# Interface variants of a nanobody against a Thermosipho DUF2922 protein

The target was the DUF2922 domain-containing protein from Thermosipho.

Target sequence: MKRLALVFRNQTDGKSLRINIPEPPENINQETLKTDAQALIDNGLVPQVYVFDEARIVETNTNVLLDLIK

Starting nanobody, numbered sequentially along the chain: QVQLQESGGGLVQAGGSLRLSCTTSGVTIPPVAISWFRQAPGEEREFVGAISRRSGSTYYADSVKGRFTISRDNAKNTFYLQMNSLKTEDTAVYYCAAKSLSLGRIDNQQIYYYWGQGTQVTVSS

In silico complex, binder last:
């Protein structure tokens, strides 16, 4: 399962904040990342003290070793 | 900030029609899409349909295709959900929502951050 994490950095205390976007497209334009990250700040979903730091693709794979309840 | 207000809900007989409205205001950054979701009691909220701002393209869940139509009136900042051939299973609270990001699937409620309060639609047999 893949998700896109937009990571923001608090300029005052150095803490980070992540916003996850599920099911990202295969090809992501860097300008789209910057525009969407800024929209999160401008819309108040990410506080203004944060700046956009990075974007990551995160993929999680689970291998079930034991399943006692089906 | 986008503010959304639904109206037009009510009680209607199966086979009937109803038109919902969603008025948008407070727009600093125009949304990339306006979508309708619905939630029946005890169920998860589900996608109904959407209209893309730039292209005007419409998208519908399989359960409503051919019965529901989304349109807009830019002069009034209003979006409509026309619901025809209503069934009792269409009974739900209907929400309009605004997609601010260009990334993320149009039918995924997790990437919608602005929602109306909802309007009840009850379809009686």
């Amino acid at each position: 399962m893949k998700r896109l994490a937009l990571v923001f950095r608090n300029q005052t205390d150095g803490k980070s904040l992540r916003i996850n976007i599920p099911e990202p497209p295969e090809n992501i334009n860097q300008e789209t990342l910057k525009t969407d990250a800024q929209a999160l700040i401008d819309n108040g979903l990410v506080p203004q003290v944060y700046v956009f730091d990075e974007a990551r693709i995160v993929e999680t794979n689970t291998n079930v070793l034991l399943d006692l309840i089906k | 900030q986008v503010q959304l207000q639904e109206s037009g809900g009510g009680l209607v007989q199966a086979g009937g029609s109803l038109r919902l409205s969603c008025t948008t205001s407070g727009v600093t950054i125009p949304p990339v899409a306006i979508s309708w979701f619905r939630q029946a009691p005890g169920e998860e909220r589900e996608f109904v349909g959407a209209i893309s701002r730039r292209s005007g393209s419409t998208y519908y869940a399989d359960s409503v295709k051919g019965r529901f139509t989304i349109s807009r009136d830019n002069a009034k900042n209003t979006f409509y959900l026309q619901m025809n051939s209503l069934k009792t299973e269409d009974t739900a609270v209907y929400y309009c929502a605004a997609k601010s990001l260009s990334l993320g699937r149009i039918d995924n409620q997790q990437i919608y951050y602005y929602w109306g309060q909802g309007t009840q639609v009850t379809v009686s047999s």

All structures and changes in binding described here were computed, and none was measured experimentally.

## CDR3 along the target's Thr32–Asn43 helical face

L101P/Y114W, in the nanobody's CDR3, was predicted to be deleterious. In the starting design, Leu101 lay against target Ile21, Asp36 and Leu40, while Tyr114 hydrogen-bonded to the backbone of target Asn43. The variant could not be placed reliably. Proline shortens the side chain and constrains the backbone, and tryptophan lacks tyrosine's hydroxyl, so either change may have contributed.

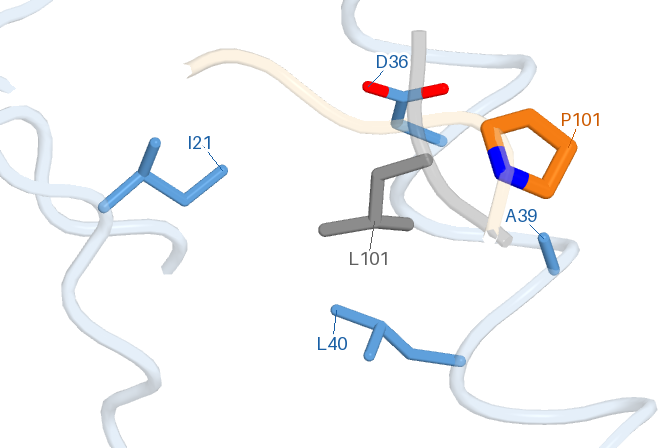
L101P overlaid on the parent pose near target Ile21, Asp36 and Leu40, with the old side chain gray, the new one orange and target residues blue. The close-ups each come from a single predicted structure, whose polar contacts are dashed; only those that persist from model to model count as bonds in the text.

With S100I/L103F/Y114F, predicted affinity rose sharply. Ile100 exchanged serine's hydrogen bond to target Asn43 for packing against Leu40 and Asn43. Phe103 kept leucine's contacts with target Ile21, Pro25, Ile28, Thr32 and Asp36, including the hydrogen bond from its backbone to Asp36, and also reached Leu4 and Leu33. Phe114 lost the bond to target Asn43 but added contact with Leu45, while binder Arg105 drew away from target Glu23. Greater nonpolar burial plausibly outweighed the lost bonds, although no change could be credited alone. This variant became the parent sequence.

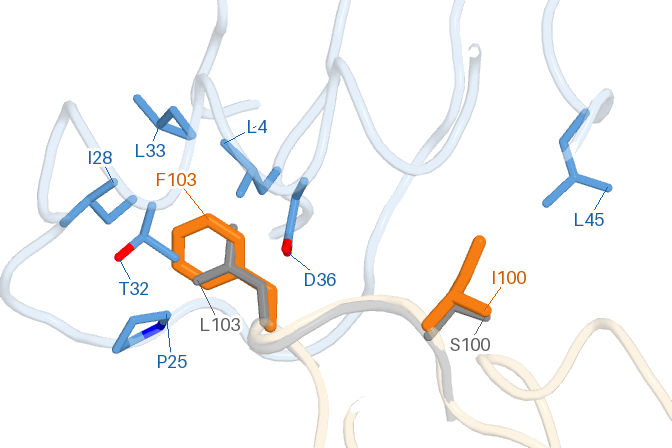
L103F and S100I with target Leu4, Pro25, Ile28, Leu33, Asp36 and Leu45.

S102K/R105Y/F114N lowered predicted affinity steeply. Ser102 had hydrogen-bonded to target Asp36 through both side chain and backbone, Phe114 had covered target Asn43 and Leu45, and Arg105 had only grazed target Glu23. No dependable complex emerged. Losing the serine hydroxyl and the ring at 114 may have loosened both ends of the contact with the helix.

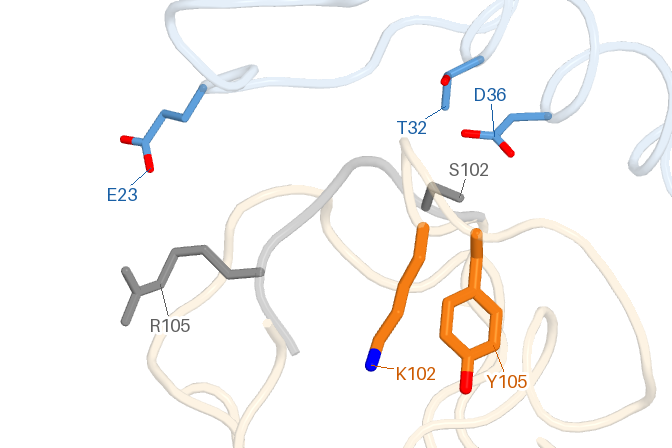
S102K and R105Y beside target Glu23, Thr32 and Asp36.

L101H/F103E/R105N was predicted to be strongly deleterious. Leu101 and Phe103 had together covered a largely nonpolar surface between the target's Ile21 strand and its helix, whereas Arg105 contributed little contact. The new geometry was uncertain, but glutamate at 103 would bring a negative charge among hydrocarbon side chains and close to target Asp36.

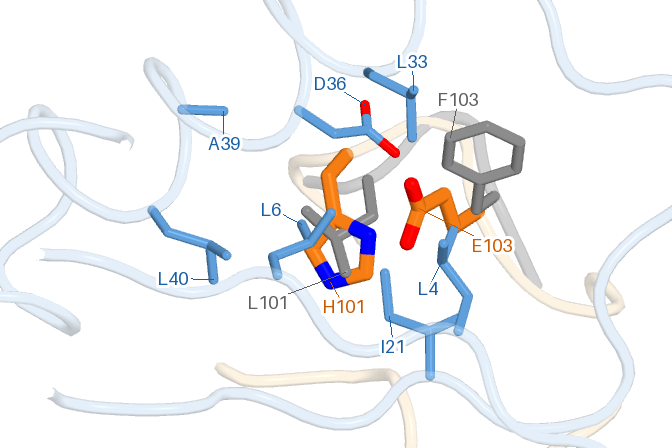
F103E and L101H superimposed on the parent pose, with target Leu4, Ile21, Leu33, Asp36 and Leu40.

Predicted affinity fell markedly for I100L/F103V/G104Y. Ile100 had rested on target Leu40 and Asn43, and Gly104 had just brushed target Ile21. Without a trustworthy model of the variant, the cause could only be inferred: valine has much less reach than phenylalanine, and tyrosine may not fit a loop conformation open to glycine.

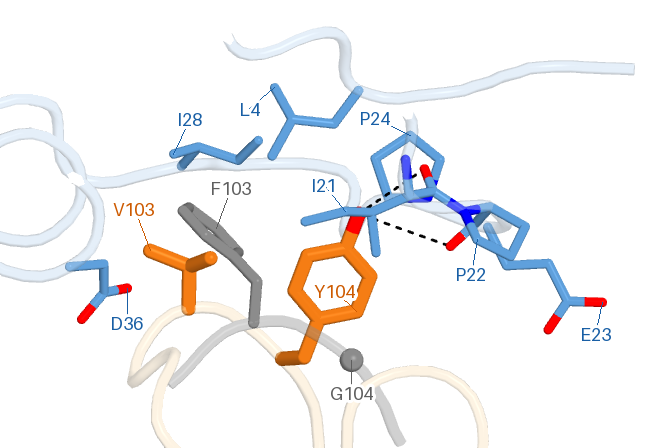
F103V and G104Y among target Leu4, Ile21, Pro22, Glu23, Ile28 and Asp36.

S102L/F114Y was predicted to be beneficial. Leu102 gave up serine's side-chain hydrogen bond to target Asp36, kept the backbone bond, and lay across target Thr32, Thr35 and Asp36. Threonine methyl groups can offer leucine a nonpolar patch even on a polar helix surface. The restored Tyr114 regained its bond to the backbone of target Asn43 while still contacting Asn43 and Leu45. Either gain could explain the result, and both changes entered the parent sequence.

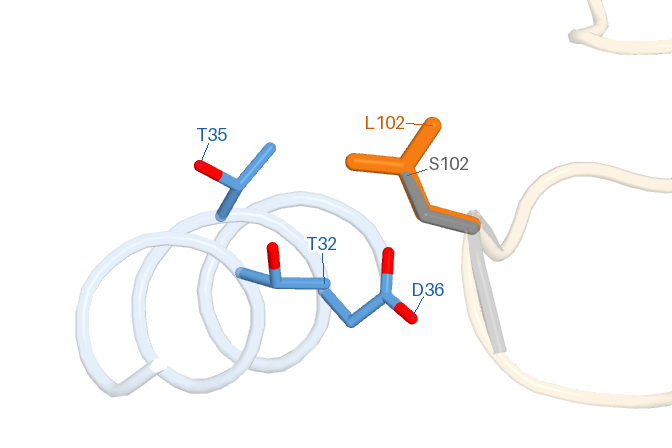
S102L against target Thr32, Thr35 and Asp36.

## CDR3 residues 101–105 between the target's strand and helix

F103H/G104Q caused a large fall in predicted affinity. Phe103 had occupied the hydrophobic site lined by target Leu4, Ile21, Pro25, Ile28 and Leu33, with Gly104 at its edge. The variant's binding mode was unresolved. Histidine retains a ring but is more polar, and glutamine removes glycine's backbone freedom; both were plausible liabilities.

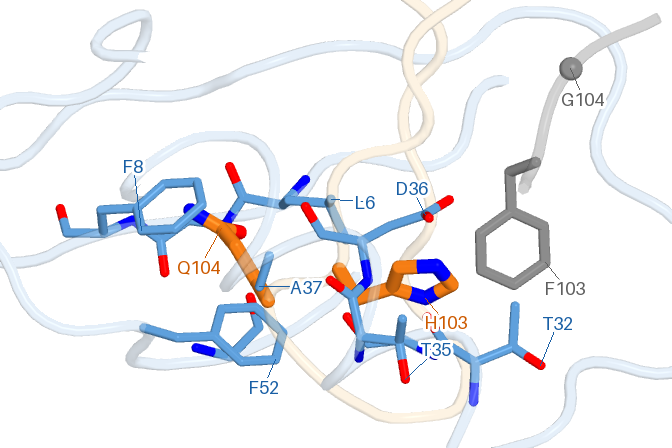
F103H and G104Q laid onto the parent pose, with target Leu6, Thr32, Leu33 and Asp36.

For L101D/F103T/R105H, the predicted effect was strongly deleterious. In this parent sequence, Arg105 formed a salt bridge with target Glu23, which a mostly neutral histidine would be unlikely to keep. No reliable placement was obtained, but the other changes replaced two central hydrophobic side chains with small polar ones, and Asp101 might also be repelled by target Asp36.

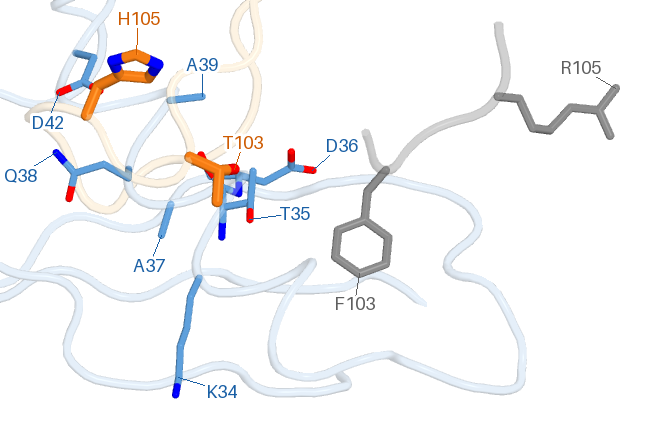
F103T and R105H overlaid on the parent pose near target Thr35, Asp36, Ala39 and Asp42.

Predicted affinity dropped sharply with L101R/L102H/G104F. The two leucines had met the target helix on either side of Asp36, with Leu101 extending to Leu40 and Leu102 to Thr32. New contacts could not be assigned. Charge and polarity would probably weaken that packing, and phenylalanine at 104 might crowd target Ile21.

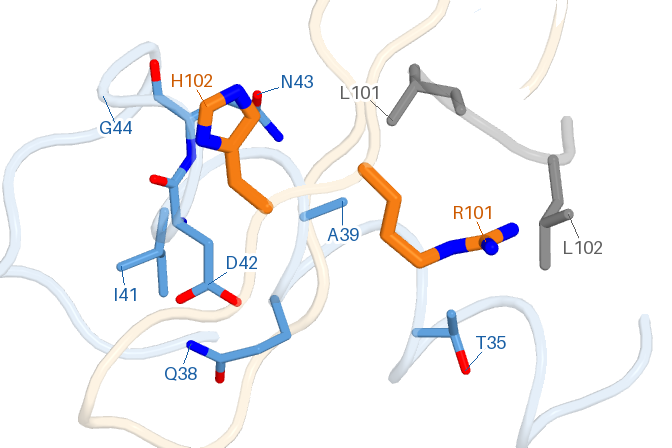
L101R and L102H on the parent pose, alongside target Thr35, Gln38, Ala39 and Asn43.

L101P/F103A was predicted to be highly deleterious. Both original side chains had contacted target Ile21 and Asp36, and the variant had no well-defined position on the target. Because proline and alanine are themselves nonpolar, the result suggested that this segment also depended on side-chain size or backbone shape.

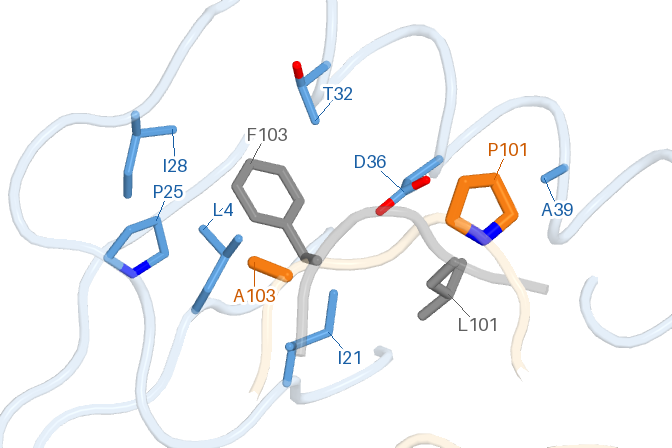
F103A and L101P superimposed on the parent pose, with target Ile21, Pro25, Ile28 and Asp36.

## CDR3 residues 108–114 near target Pro22 and Leu45

L101N/N108H/Y114I reduced predicted affinity greatly. Asn108 had made only glancing contact with target Pro22 and Glu23, whereas Tyr114 had both bonded to target Asn43 and leaned on Leu45. The modelled complex was unreliable. Isoleucine cannot supply tyrosine's hydrogen bond, and asparagine at 101 would set an amide against target Ile21 and Leu40, giving at least two possible causes.

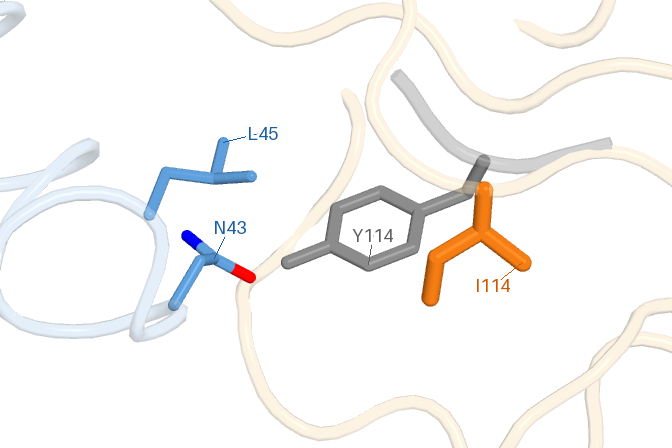
Y114I overlaid on the parent pose beside target Asn43 and Leu45.

L102I/Q110M/Y113F was predicted to be strongly deleterious. Leu102 had lain along the target helix, Gln110 had skimmed target Pro22, and Tyr113 had contacted target Leu45. These contacts did not explain so large a loss from fairly conservative changes, and the variant gave no credible arrangement for comparison.

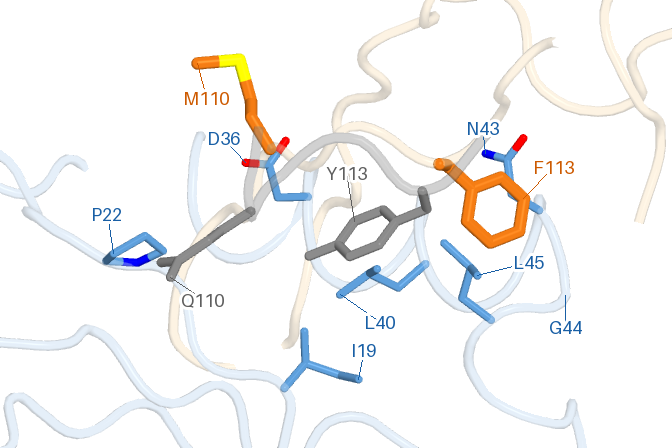
Y113F and Q110M laid onto the parent pose, with target Ile19, Pro22, Leu40 and Leu45.

## The interface from target Glu23 to Asp42 and Asn43

With I100V/F103L/R105P, predicted affinity rose. Val100 stayed against target Asn43 but lost the contact with Leu45 that Ile100 made in this parent sequence. Leu103 relinquished target Leu4 and Leu33 while keeping the rest of its site and its backbone bond to Asp36. Pro105 replaced the salt bridge with packing against target Pro22 and Glu23, and binder Ile111 gained contact with target Ile21. Proline may have stiffened the loop in a shape suited to the strand, although its effect was not isolated. All three changes were carried forward.

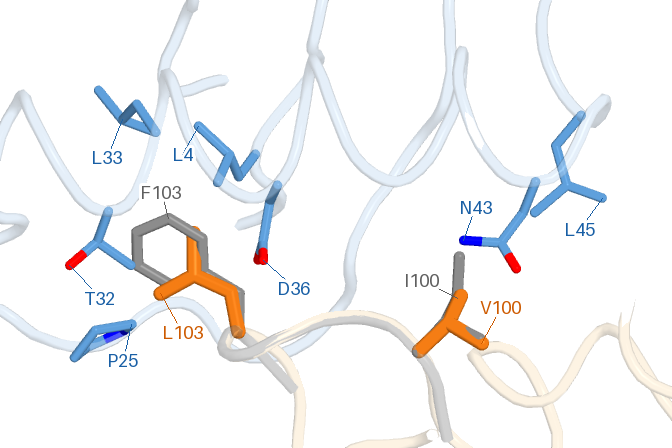
F103L and I100V with target Leu4, Pro25, Leu33, Asp36, Asn43 and Leu45.

V100L/L102R/P105S produced a steep fall in predicted affinity. Arg102 kept the backbone bond to target Asp36 but packed only against Thr32, and Ser105 lost target Pro22 and scarcely reached Glu23. Leu100 added target Ala39, Leu103 traded target Ile28 for Leu33, and binder Gln110 and Tyr113 gained target Pro22 and Leu40, respectively. The additions apparently failed to offset the packing lost elsewhere.

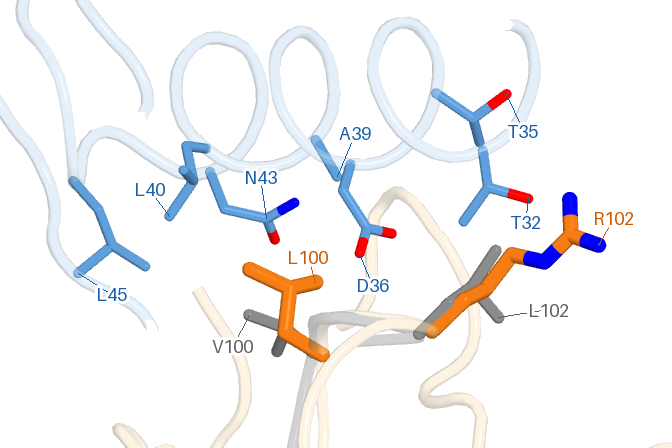
L102R and V100L along target Thr32, Thr35, Asp36, Ala39 and Asn43.

T28V/I29T/L102E, spanning CDR1 and CDR3, was predicted to be deleterious. Binder position 28 made no persistent contact as either residue, while Thr29 lost isoleucine's packing against target Asp42. Glu102 retained the backbone bond to target Asp36 but, like arginine, packed only against Thr32. The same pattern with opposite charges suggested that leucine's shape mattered, although repulsion from Asp36 and the CDR1 loss could also have contributed.

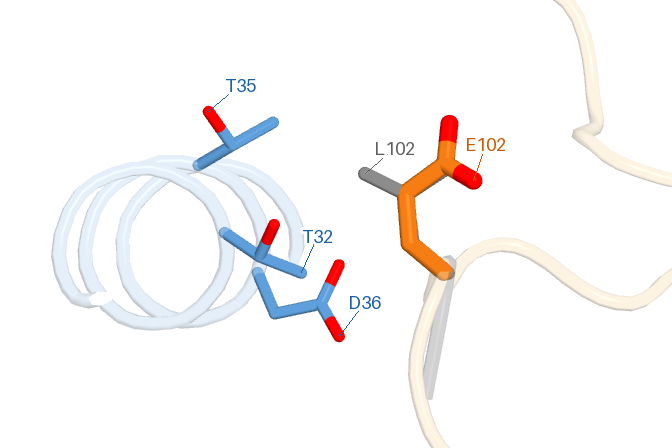
L102E beside target Thr32, Thr35 and Asp36.

Predicted affinity fell sharply with P105H/N108L. Pro105 had rested against target Pro22 and Glu23, and in this parent sequence Asn108 hydrogen-bonded to the same glutamate. The variant's orientation was uncertain. Histidine would release proline's backbone constraint and leucine's side chain cannot form hydrogen bonds, so both links to this edge of the target were probably weakened.

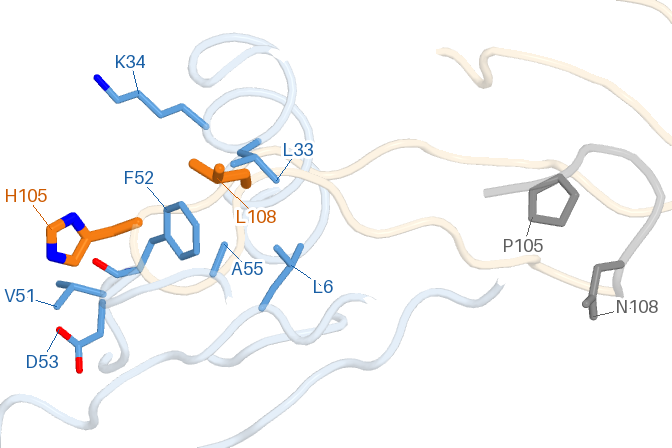
P105H and N108L superimposed on the parent pose, with target Leu33, Lys34, Phe52 and Asp53.

## The nonpolar surface around target Ile21, Leu40 and Leu45

V100S/L101N/Y113V was predicted to be highly deleterious. Val100 had contacted target Asn43, Leu101 had spanned target Ile21 and Leu40, and Tyr113 had covered target Leu45. No convincing complex was modelled. Serine at 100 had been compatible with the starting interface, so polarity at 101 or reduced reach at 113 seemed likelier reasons for the loss of a defined pose.

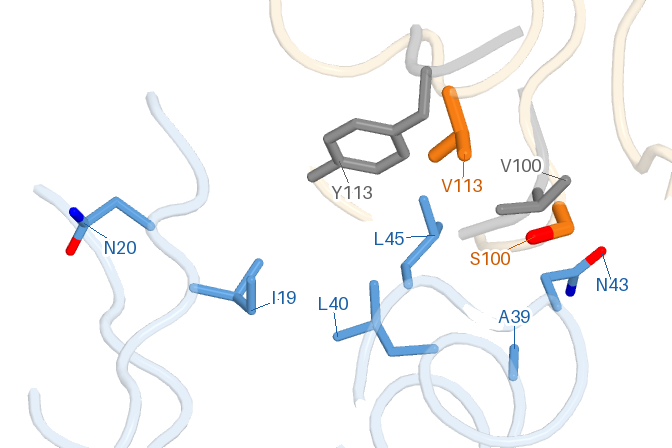
Y113V and V100S on the parent pose near target Ile19, Leu40, Asn43 and Leu45.

L103Q/Q110M brought a large decline in predicted affinity. Leu103 had sat among target Ile21, Pro25 and Ile28, whereas Gln110 lay at the periphery near target Pro22. The variant could not be positioned with confidence. The cost of burying an amide at 103 was a reasonable explanation, but Q110M had also appeared in an earlier unfavorable variant and could not be excluded.

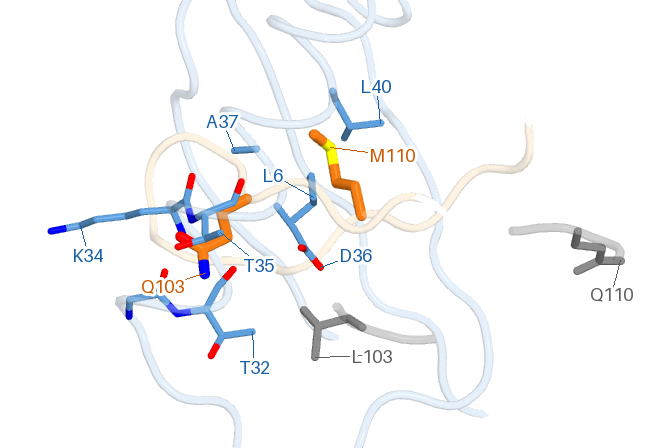
L103Q and Q110M overlaid on the parent pose, with target Thr32, Thr35, Asp36 and Leu40.

For L101E/L102F/Y113L, predicted affinity fell steeply. Leu101 and Leu102 had flanked target Asp36, and Tyr113 had met target Leu45. The resulting contacts were indeterminate. Glutamate would introduce a like charge beside that aspartate, while the bulkier residue at 102 and the shorter one at 113 may have fitted less closely.

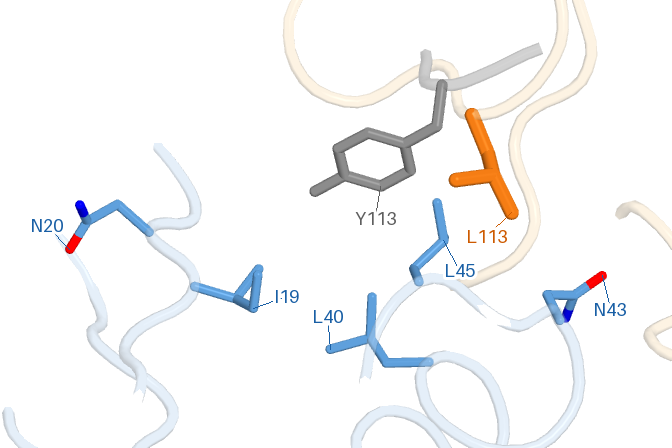
Y113L laid onto the parent pose, with target Ile19, Asn20, Leu40, Asn43 and Leu45.

## The interface as a whole

The best design was the variant produced by I100V/F103L/R105P. Because positions 103 and 114 had returned to their original residues, it differed from the start only by S100V/S102L/R105P. Its predicted affinity was far higher than that of the start, and its interface was modelled with confidence.

Final sequence: QVQLQESGGGLVQAGGSLRLSCTTSGVTIPPVAISWFRQAPGEEREFVGAISRRSGSTYYADSVKGRFTISRDNAKNTFYLQMNSLKTEDTAVYYCAAKVLLLGPIDNQQIYYYWGQGTQVTVSS

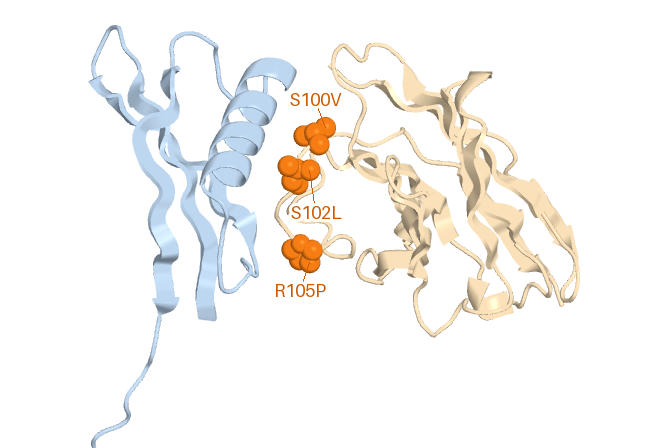
The final complex, with the target pale blue, the nanobody pale orange and side chains that differ from the start as orange spheres.

The predictions favored a hydrophobic CDR3 segment spanning the target's strand and helix, with backbone hydrogen bonds from binder positions 102 and 103 to target Asp36. Leucine was preferred at 101, against target Ile21 and Leu40, and at 102, across target Thr32 and Thr35. Position 103 accommodated leucine or phenylalanine beside target Ile21, Pro25 and Ile28.

Around this core, they favored valine or isoleucine at 100 near target Asn43, Pro105 and Asn108 at target Glu23, and Ile111 against target Ile21 and Pro22. Tyr113 and a tyrosine or phenylalanine at 114 covered target Leu45, while Ile29 of CDR1 met target Asp42.

Since every variant combined changes, preferences at individual positions remained inferences. With that limit, the predictions argued against polar or charged residues or proline at 101, charge at 102, small or polar residues at 103, large replacements for Gly104, and loss of the aromatic rings at 113 and 114.